Target, a bacterial PqqD family protein: MVEATDPEKVQLCSRLRHRTVGDEGVLVHLQNGRVLVVNEVANYCVQALDRQPMTVAELADLVAREFAVEAAQARVDVTAFLEQMRAEQAIESVADANDVRS

Starting nanobody: QVQLVESVGGLVQPGDSLRLSCAASGPWAFINAMAWFRQVPGKEREFVSHIDRFGDTEYADSVEGRFTISRDSAKRTVYLQMNTLAPEDTAAYYCAATLFEVEDPEDPEEYSSWGQGTLVTVSS

The site combined a helical pocket on the target (Val41, Ala42, Cys45, Val78, Phe81), a neighbouring strand (Leu36 to Val38) and Asn39 between them, bordered by the acidic Glu24, Glu40, Asp77 and Glu88. Numbering is sequential along each chain, not by an antibody scheme, and substitutions are always in the binder. The structures were computed, not measured, so read every binding effect as a prediction.

The first mutant had arginine in place of Phe30, lysine in place of Leu99 and tyrosine in place of Phe100. Phe30, in CDR1, had filled the pocket, while in CDR3 Leu99 lay against target Phe81 and Gln84, and Phe100 against target Leu36, Val38, Gln84 and Glu88. Predicted recognition was far poorer than for the starting nanobody, which remained the working design. No reliable pose emerged, plausibly because two charges had landed on greasy surface.

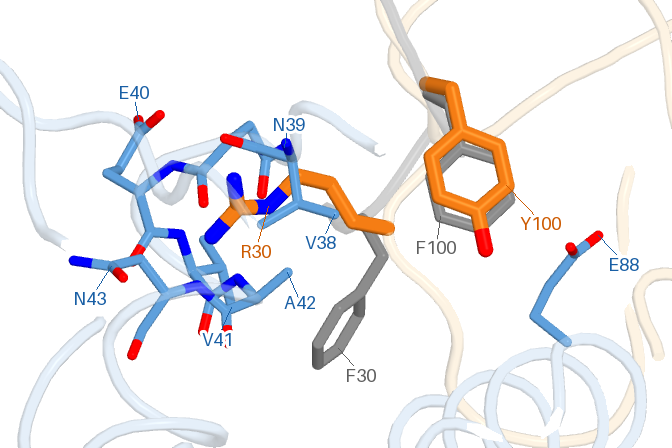
Arg30 and Tyr100 overlaid on the earlier pose near target Val41 and Glu88, with old side chains gray, new ones orange and target residues blue. Throughout, dashed lines are the polar contacts of just the one model drawn; the text follows the consensus of the predictions, so the two can differ.

Next came lysine in place of Gly26, which grazed target Gln73 and Asp77, and aspartate in place of Glu101, which paired backbones with target Val37 near the like-charged target Glu24. The binder was modelled as far looser than the working design. It had no dependable placement, leaving the cause unclear.

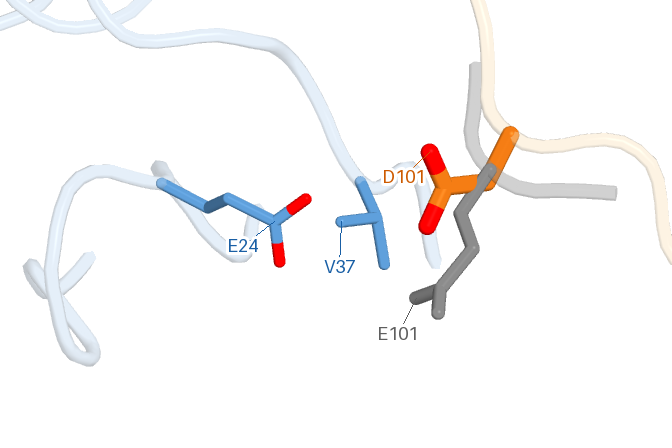
Aspartate in place of Glu101, with target Glu24 and Val37.

Phenylalanine in place of Gly26 was paired with proline in place of Ser112, a CDR3 residue that brushed target Gln84. Predicted affinity decreased. Phe26 rested on target Asp77 and Pro112 still hardly reached the target, so the cost may have been in loop conformation.

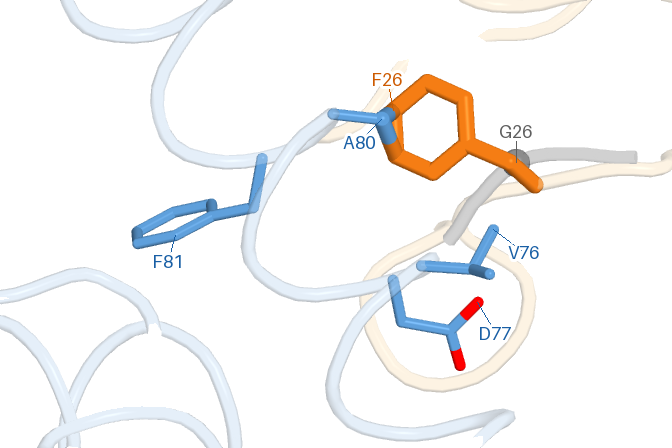
Phenylalanine in place of Gly26, with target Asp77 and Ala80.

Asparagine in place of Pro27, which sat on target Asp77 and Ala80, came with tyrosine in place of Phe100 beside the strand. Introducing them gave much looser computed binding. Asn27 made a backbone hydrogen bond to target Asp77, and Tyr100 bonded to target Glu88 but left Gln84. Exposed hydrogen bonds compete with water and may not have repaid the lost rigidity and packing.

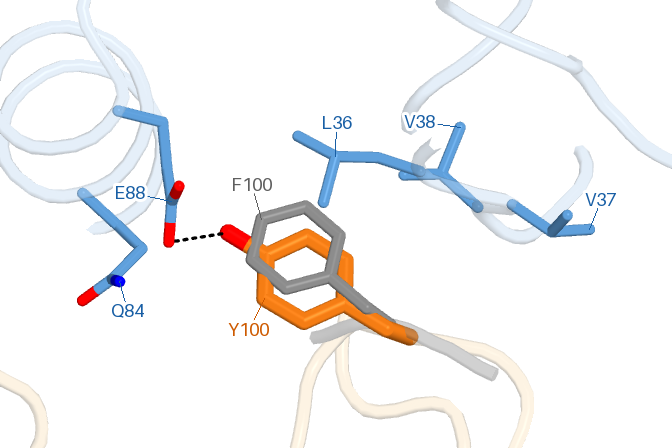
Tyrosine in place of Phe100, with target Leu36, Val38 and Glu88.

Another mutant put leucine in place of Ala29, isoleucine in place of Phe30 and asparagine in place of Glu101. Ala29 had touched target Val41 and bonded through its backbone to target Asn39. Its predicted binding was far weaker than the working design's. No convincing pose was found, perhaps because isoleucine could not fill the pocket like a ring.

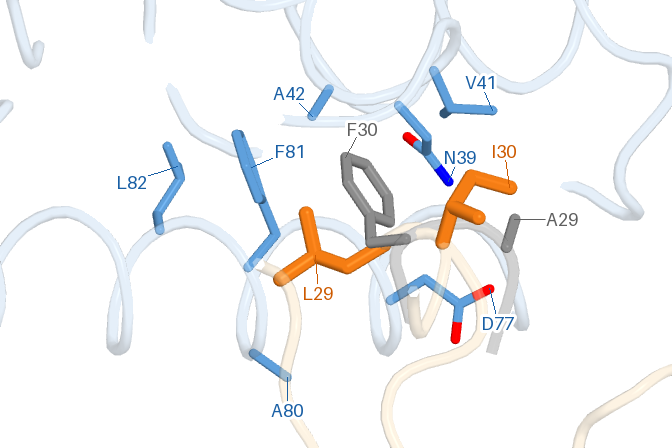
Ile30 and Leu29 overlaid on the earlier pose near target Val41 and Phe81.

Asparagine in place of Phe30 and phenylalanine in place of Leu99 changed two residues touching target Phe81. Modelled recognition was much poorer. The binder found no settled position, and a small polar amide probably suited the pocket badly.

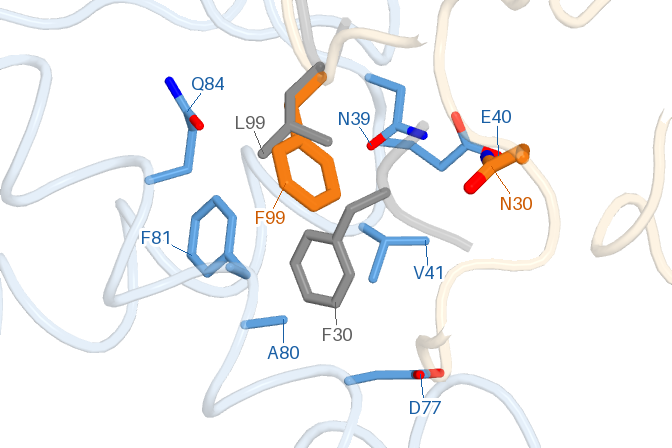
Asn30 and Phe99 overlaid on the earlier pose near target Val41, Phe81 and Gln84.

Leucine in place of Phe30 and arginine in place of Phe100 exchanged the rings at the pocket and strand. The binder was predicted to be far looser. Without a trustworthy pose, lost aromatic packing was only a likely explanation.

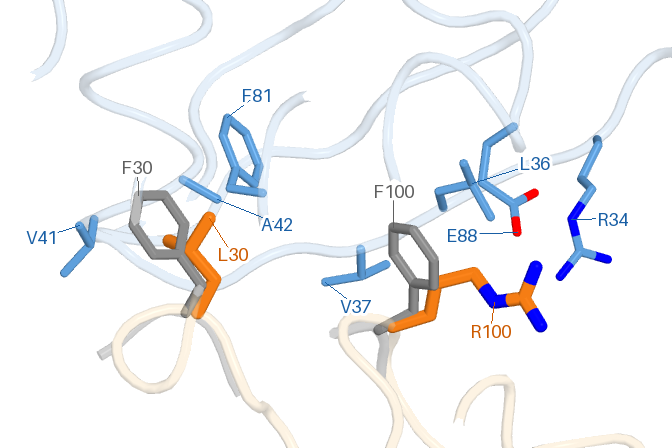
Leu30 and Arg100 overlaid on the earlier pose near target Leu36, Val41 and Glu88.

Tyrosine in place of Phe30 and isoleucine in place of Leu99 again altered the pair on target Phe81. Computed affinity decreased. Ile99 kept leucine's partners and binder Ser113 gained a hydrogen bond to target Gln84, but Tyr30, though still in the pocket, lost target Val78. Even an added hydroxyl may have been awkward there.

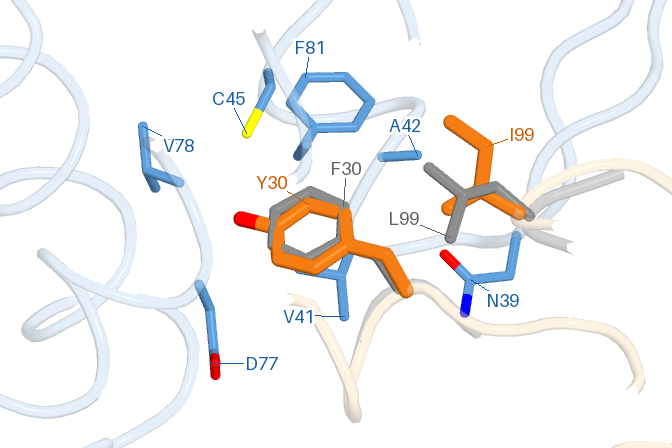
Tyr30 and Ile99, with target Cys45, Val78 and Phe81.

Glutamine in place of Pro27 and tyrosine in place of Phe100 accompanied histidine in place of Ile31, which skimmed target Asn39. Together they gave far looser predicted binding. There was no reliable pose from which to apportion the loss.

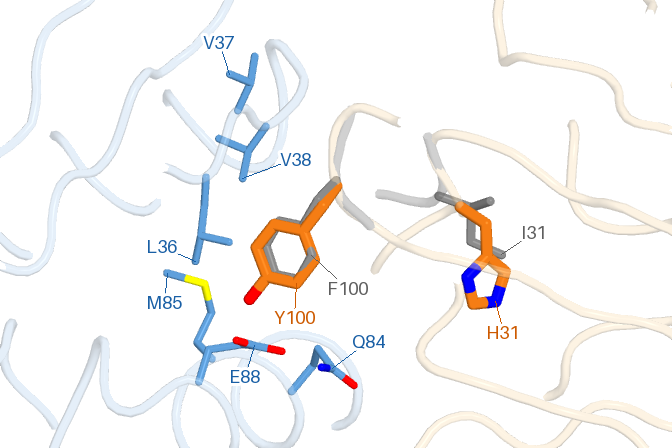
Tyr100 and His31 overlaid on the earlier pose near target Val38 and Glu88.

Serine in place of Gly26 and tyrosine in place of Trp28 changed two CDR1 residues at the fringe of target Asp77. This mutant's modelled binding was far weaker. It lacked a clear pose, suggesting that one or both originals helped shape the loop.

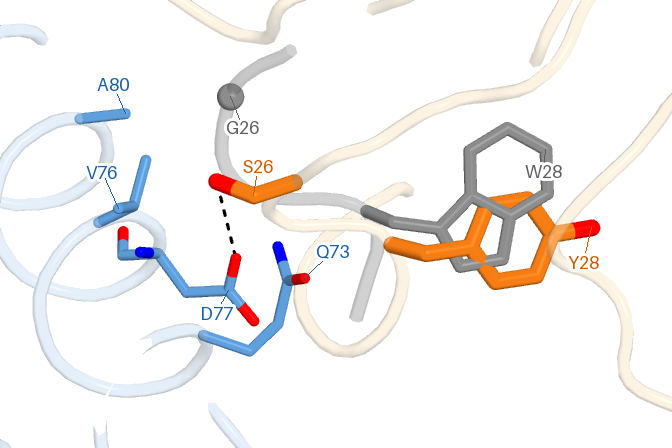
Ser26 and Tyr28, with target Gln73 and Asp77.

Then came leucine in place of Ala29, beside target Val41, with arginine in place of Leu99 and asparagine in place of Ser112, both near target Gln84. Predicted recognition was far poorer. No dependable complex emerged, possibly because a charge fitted badly against target Phe81.

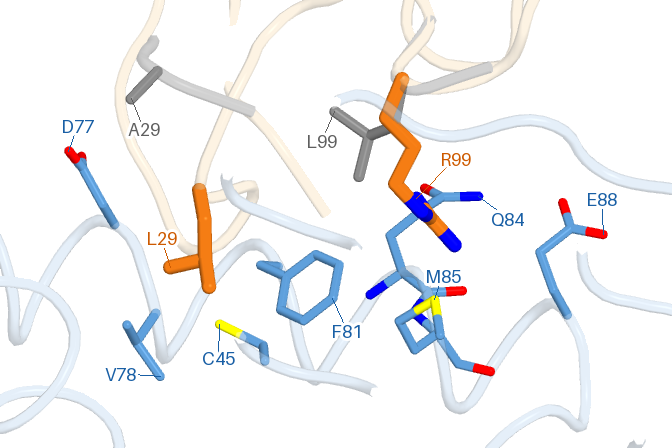
Leu29 and Arg99 overlaid on the earlier pose near target Asp77, Phe81 and Gln84.

Lysine in place of Gly26 joined tyrosine in place of Leu99 and asparagine in place of Phe100, the two residues covering target Gln84. The binder was computed to be much looser. Its placement was uncertain, and disrupting CDR3's hydrophobic patch may have contributed.

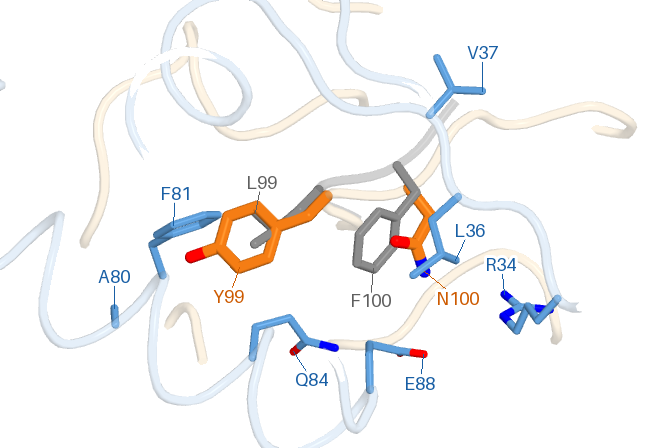
Tyr99 and Asn100 overlaid on the earlier pose near target Leu36, Phe81 and Gln84.

The next mutant had phenylalanine in place of Ala29 and, in CDR2, tyrosine in place of both Arg53 and Phe54. Arg53 had touched target Asn39 and formed a salt bridge with target Glu24, while Phe54 had no lasting contact. Predicted affinity increased, and this became the working design. Phe29 additionally reached target Val69. Tyr53 lay along target Asn39 to Val41 and hydrogen-bonded to Glu40, while Tyr54 met target Glu24 and bonded to the Glu40 backbone. Binder Ile31 also gained a backbone bond to target Asn39. The tyrosines probably suited this polar rim by offering both packing and hydroxyls, though no substitution was isolated.

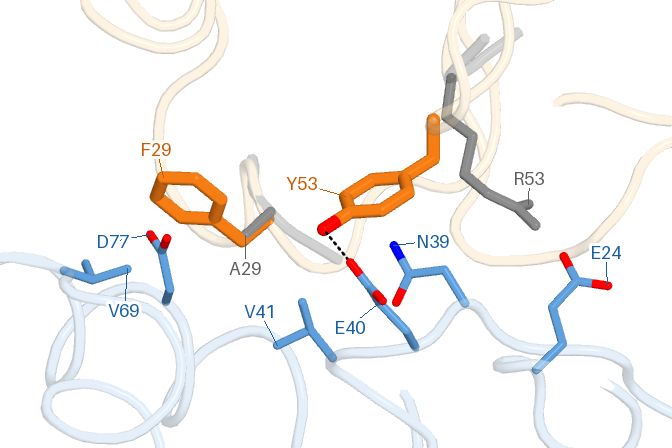
Phe29 and Tyr53, with target Glu40, Val41 and Val69.

On that background came tyrosine in place of Trp28, near target Asp77, serine in place of Phe30 in the pocket, and phenylalanine in place of Glu101 on the strand. Modelled recognition was far poorer. No credible pose remained, and serine presumably left the pocket largely empty.

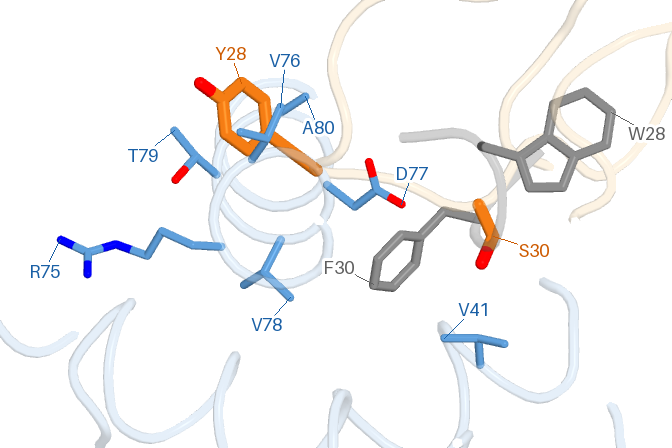
Ser30 and Tyr28 overlaid on the earlier pose near target Val41, Asp77 and Val78.

Arginine in place of the peripheral Gly26 was combined with valine in place of Phe29 and isoleucine in place of Phe30, both on target Val41. The binder was predicted to be far looser. The pose shifted: Ile30 moved to the target strand, Trp28 took over target Val41, Asp77 and Val78, and Tyr53 lost its bond to target Glu40. Val29 made only glancing contact and Arg26 none that persisted. The pocket seemed to prefer a ring.

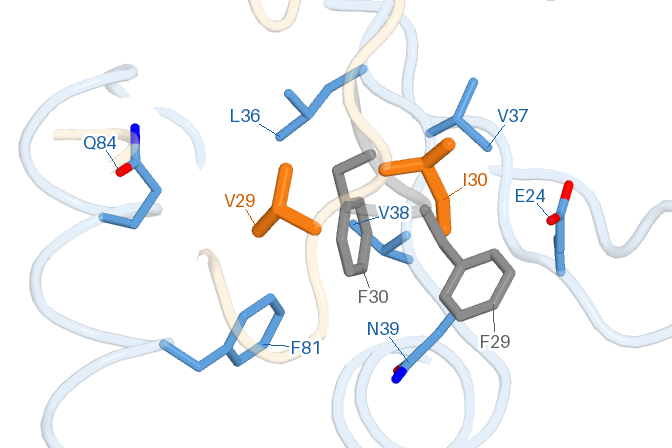
Ile30 and Val29 near target Val37 and Phe81, with the earlier binder overlaid on the mutant's pose.

Glutamine in place of Asn32, which lightly touched the target strand, came with arginine in place of Tyr53 at target Glu40 and threonine in place of Glu101 at target Val37. Computed affinity fell sharply. Gln32 met target Asn39, Thr101 kept the backbone pairing and Arg53 formed a salt bridge with target Glu40. However, Tyr54 lost both its contacts and Ile31 its backbone bond, apparently more than the bridge could repay.

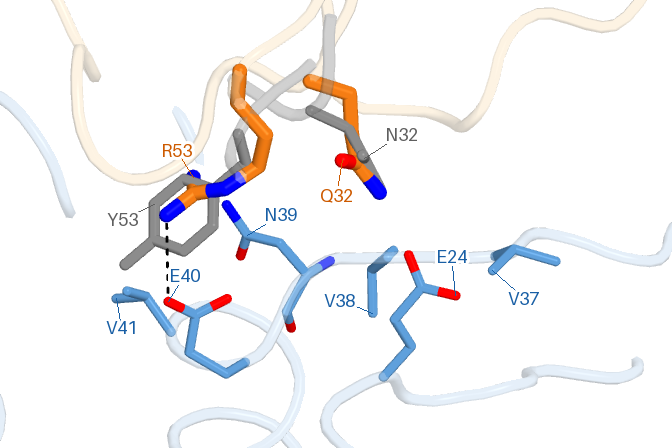
Arg53 and Gln32, with target Glu24, Asn39 and Glu40.

Aspartate in place of Pro27, next to target Asp77, was tried with threonine in place of Ile31 and tryptophan in place of Tyr53, both at target Asn39. Introducing them gave much looser modelled binding. Asp27 touched target Ala80 and Phe81, and Trp53 kept tyrosine's packing, but the hydrogen bonds from binder positions 31, 53 and 54 disappeared. Repulsion from target Asp77 may have added to the cost.

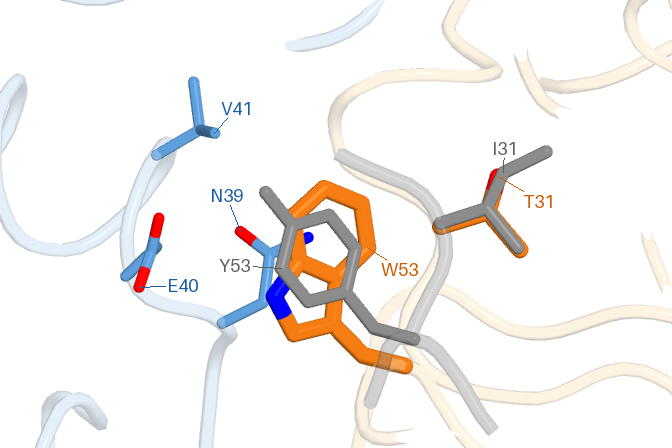
Trp53 and Thr31, with target Asn39, Glu40 and Val41.

Tyrosine in place of Pro27, on target Asp77 and Ala80, was paired with valine in place of Phe29, on target Val41 and Val69. This mutant's predicted binding was stronger, making it the working design. Tyr27 kept proline's partners and added a backbone bond to target Asp77, Val29 lay against target Val41 and Asp77, and Tyr54 switched its hydrogen bond to target Glu24. Valine's earlier poor showing therefore probably reflected the substitutions accompanying it.

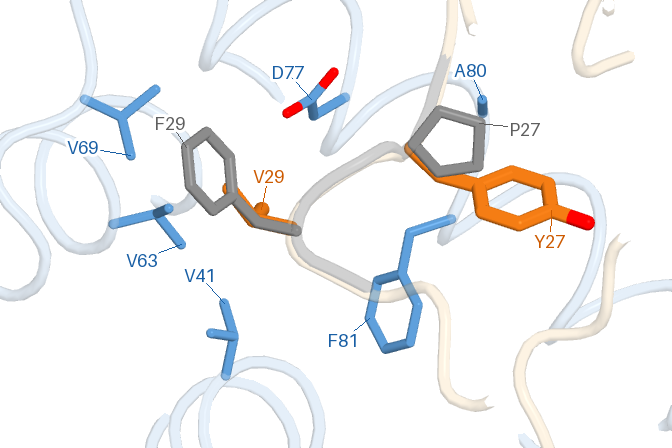
Val29 and Tyr27, with target Val41, Asp77 and Ala80.

Proline in place of Tyr27, at target Asp77, came with tyrosine in place of Ile31, bonded to target Asn39, and histidine in place of Ser112, at the edge of target Gln84. Predicted recognition was better, and all three were kept. Pro27 touched target Asp77, Ala80 and Phe81, Tyr31 retained the backbone bond, His112 settled against target Gln84 and Phe100 reached target Met85. Broader packing along that helix plausibly explained the gain.

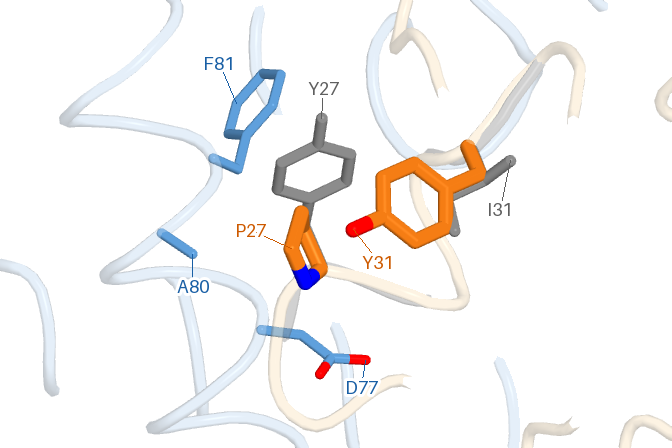
Pro27 and Tyr31, with target Asp77, Ala80 and Phe81.

That mutant was the best overall, predicted to bind far better than the starting nanobody: QVQLVESVGGLVQPGDSLRLSCAASGPWVFYNAMAWFRQVPGKEREFVSHIDYYGDTEYADSVEGRFTISRDSAKRTVYLQMNTLAPEDTAAYYCAATLFEVEDPEDPEEYHSWGQGTLVTVSS

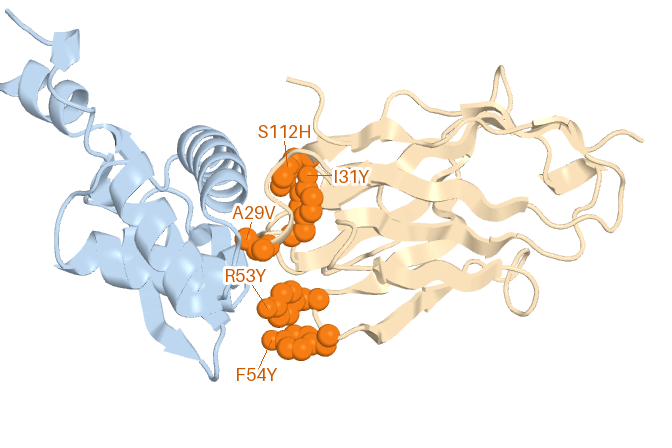
The whole complex, target pale blue and binder pale orange, with the substituted Val29, Tyr31, Tyr53, Tyr54 and His112 as orange spheres.

For this target, the predictions favored Phe30 in the pocket, supported by hydrophobic Leu99 and Phe100. Backbone bonds held binder residues 29 to 31 to target Asn39 and Glu101 to target Val37, while Asn32 bonded to the target strand and framework Arg76 formed a salt bridge with target Asp77. The gains came in combinations around that core: valine or phenylalanine at 29, tyrosines at 53 and 54 against the acidic rim, and Pro27 with Tyr31 and His112. The predictions argued against replacing Phe30, making 99 or 100 polar or charged, putting amides or acids at 27, or disturbing Gly26, Trp28 and Glu101, although each warning rests on mutants with several substitutions.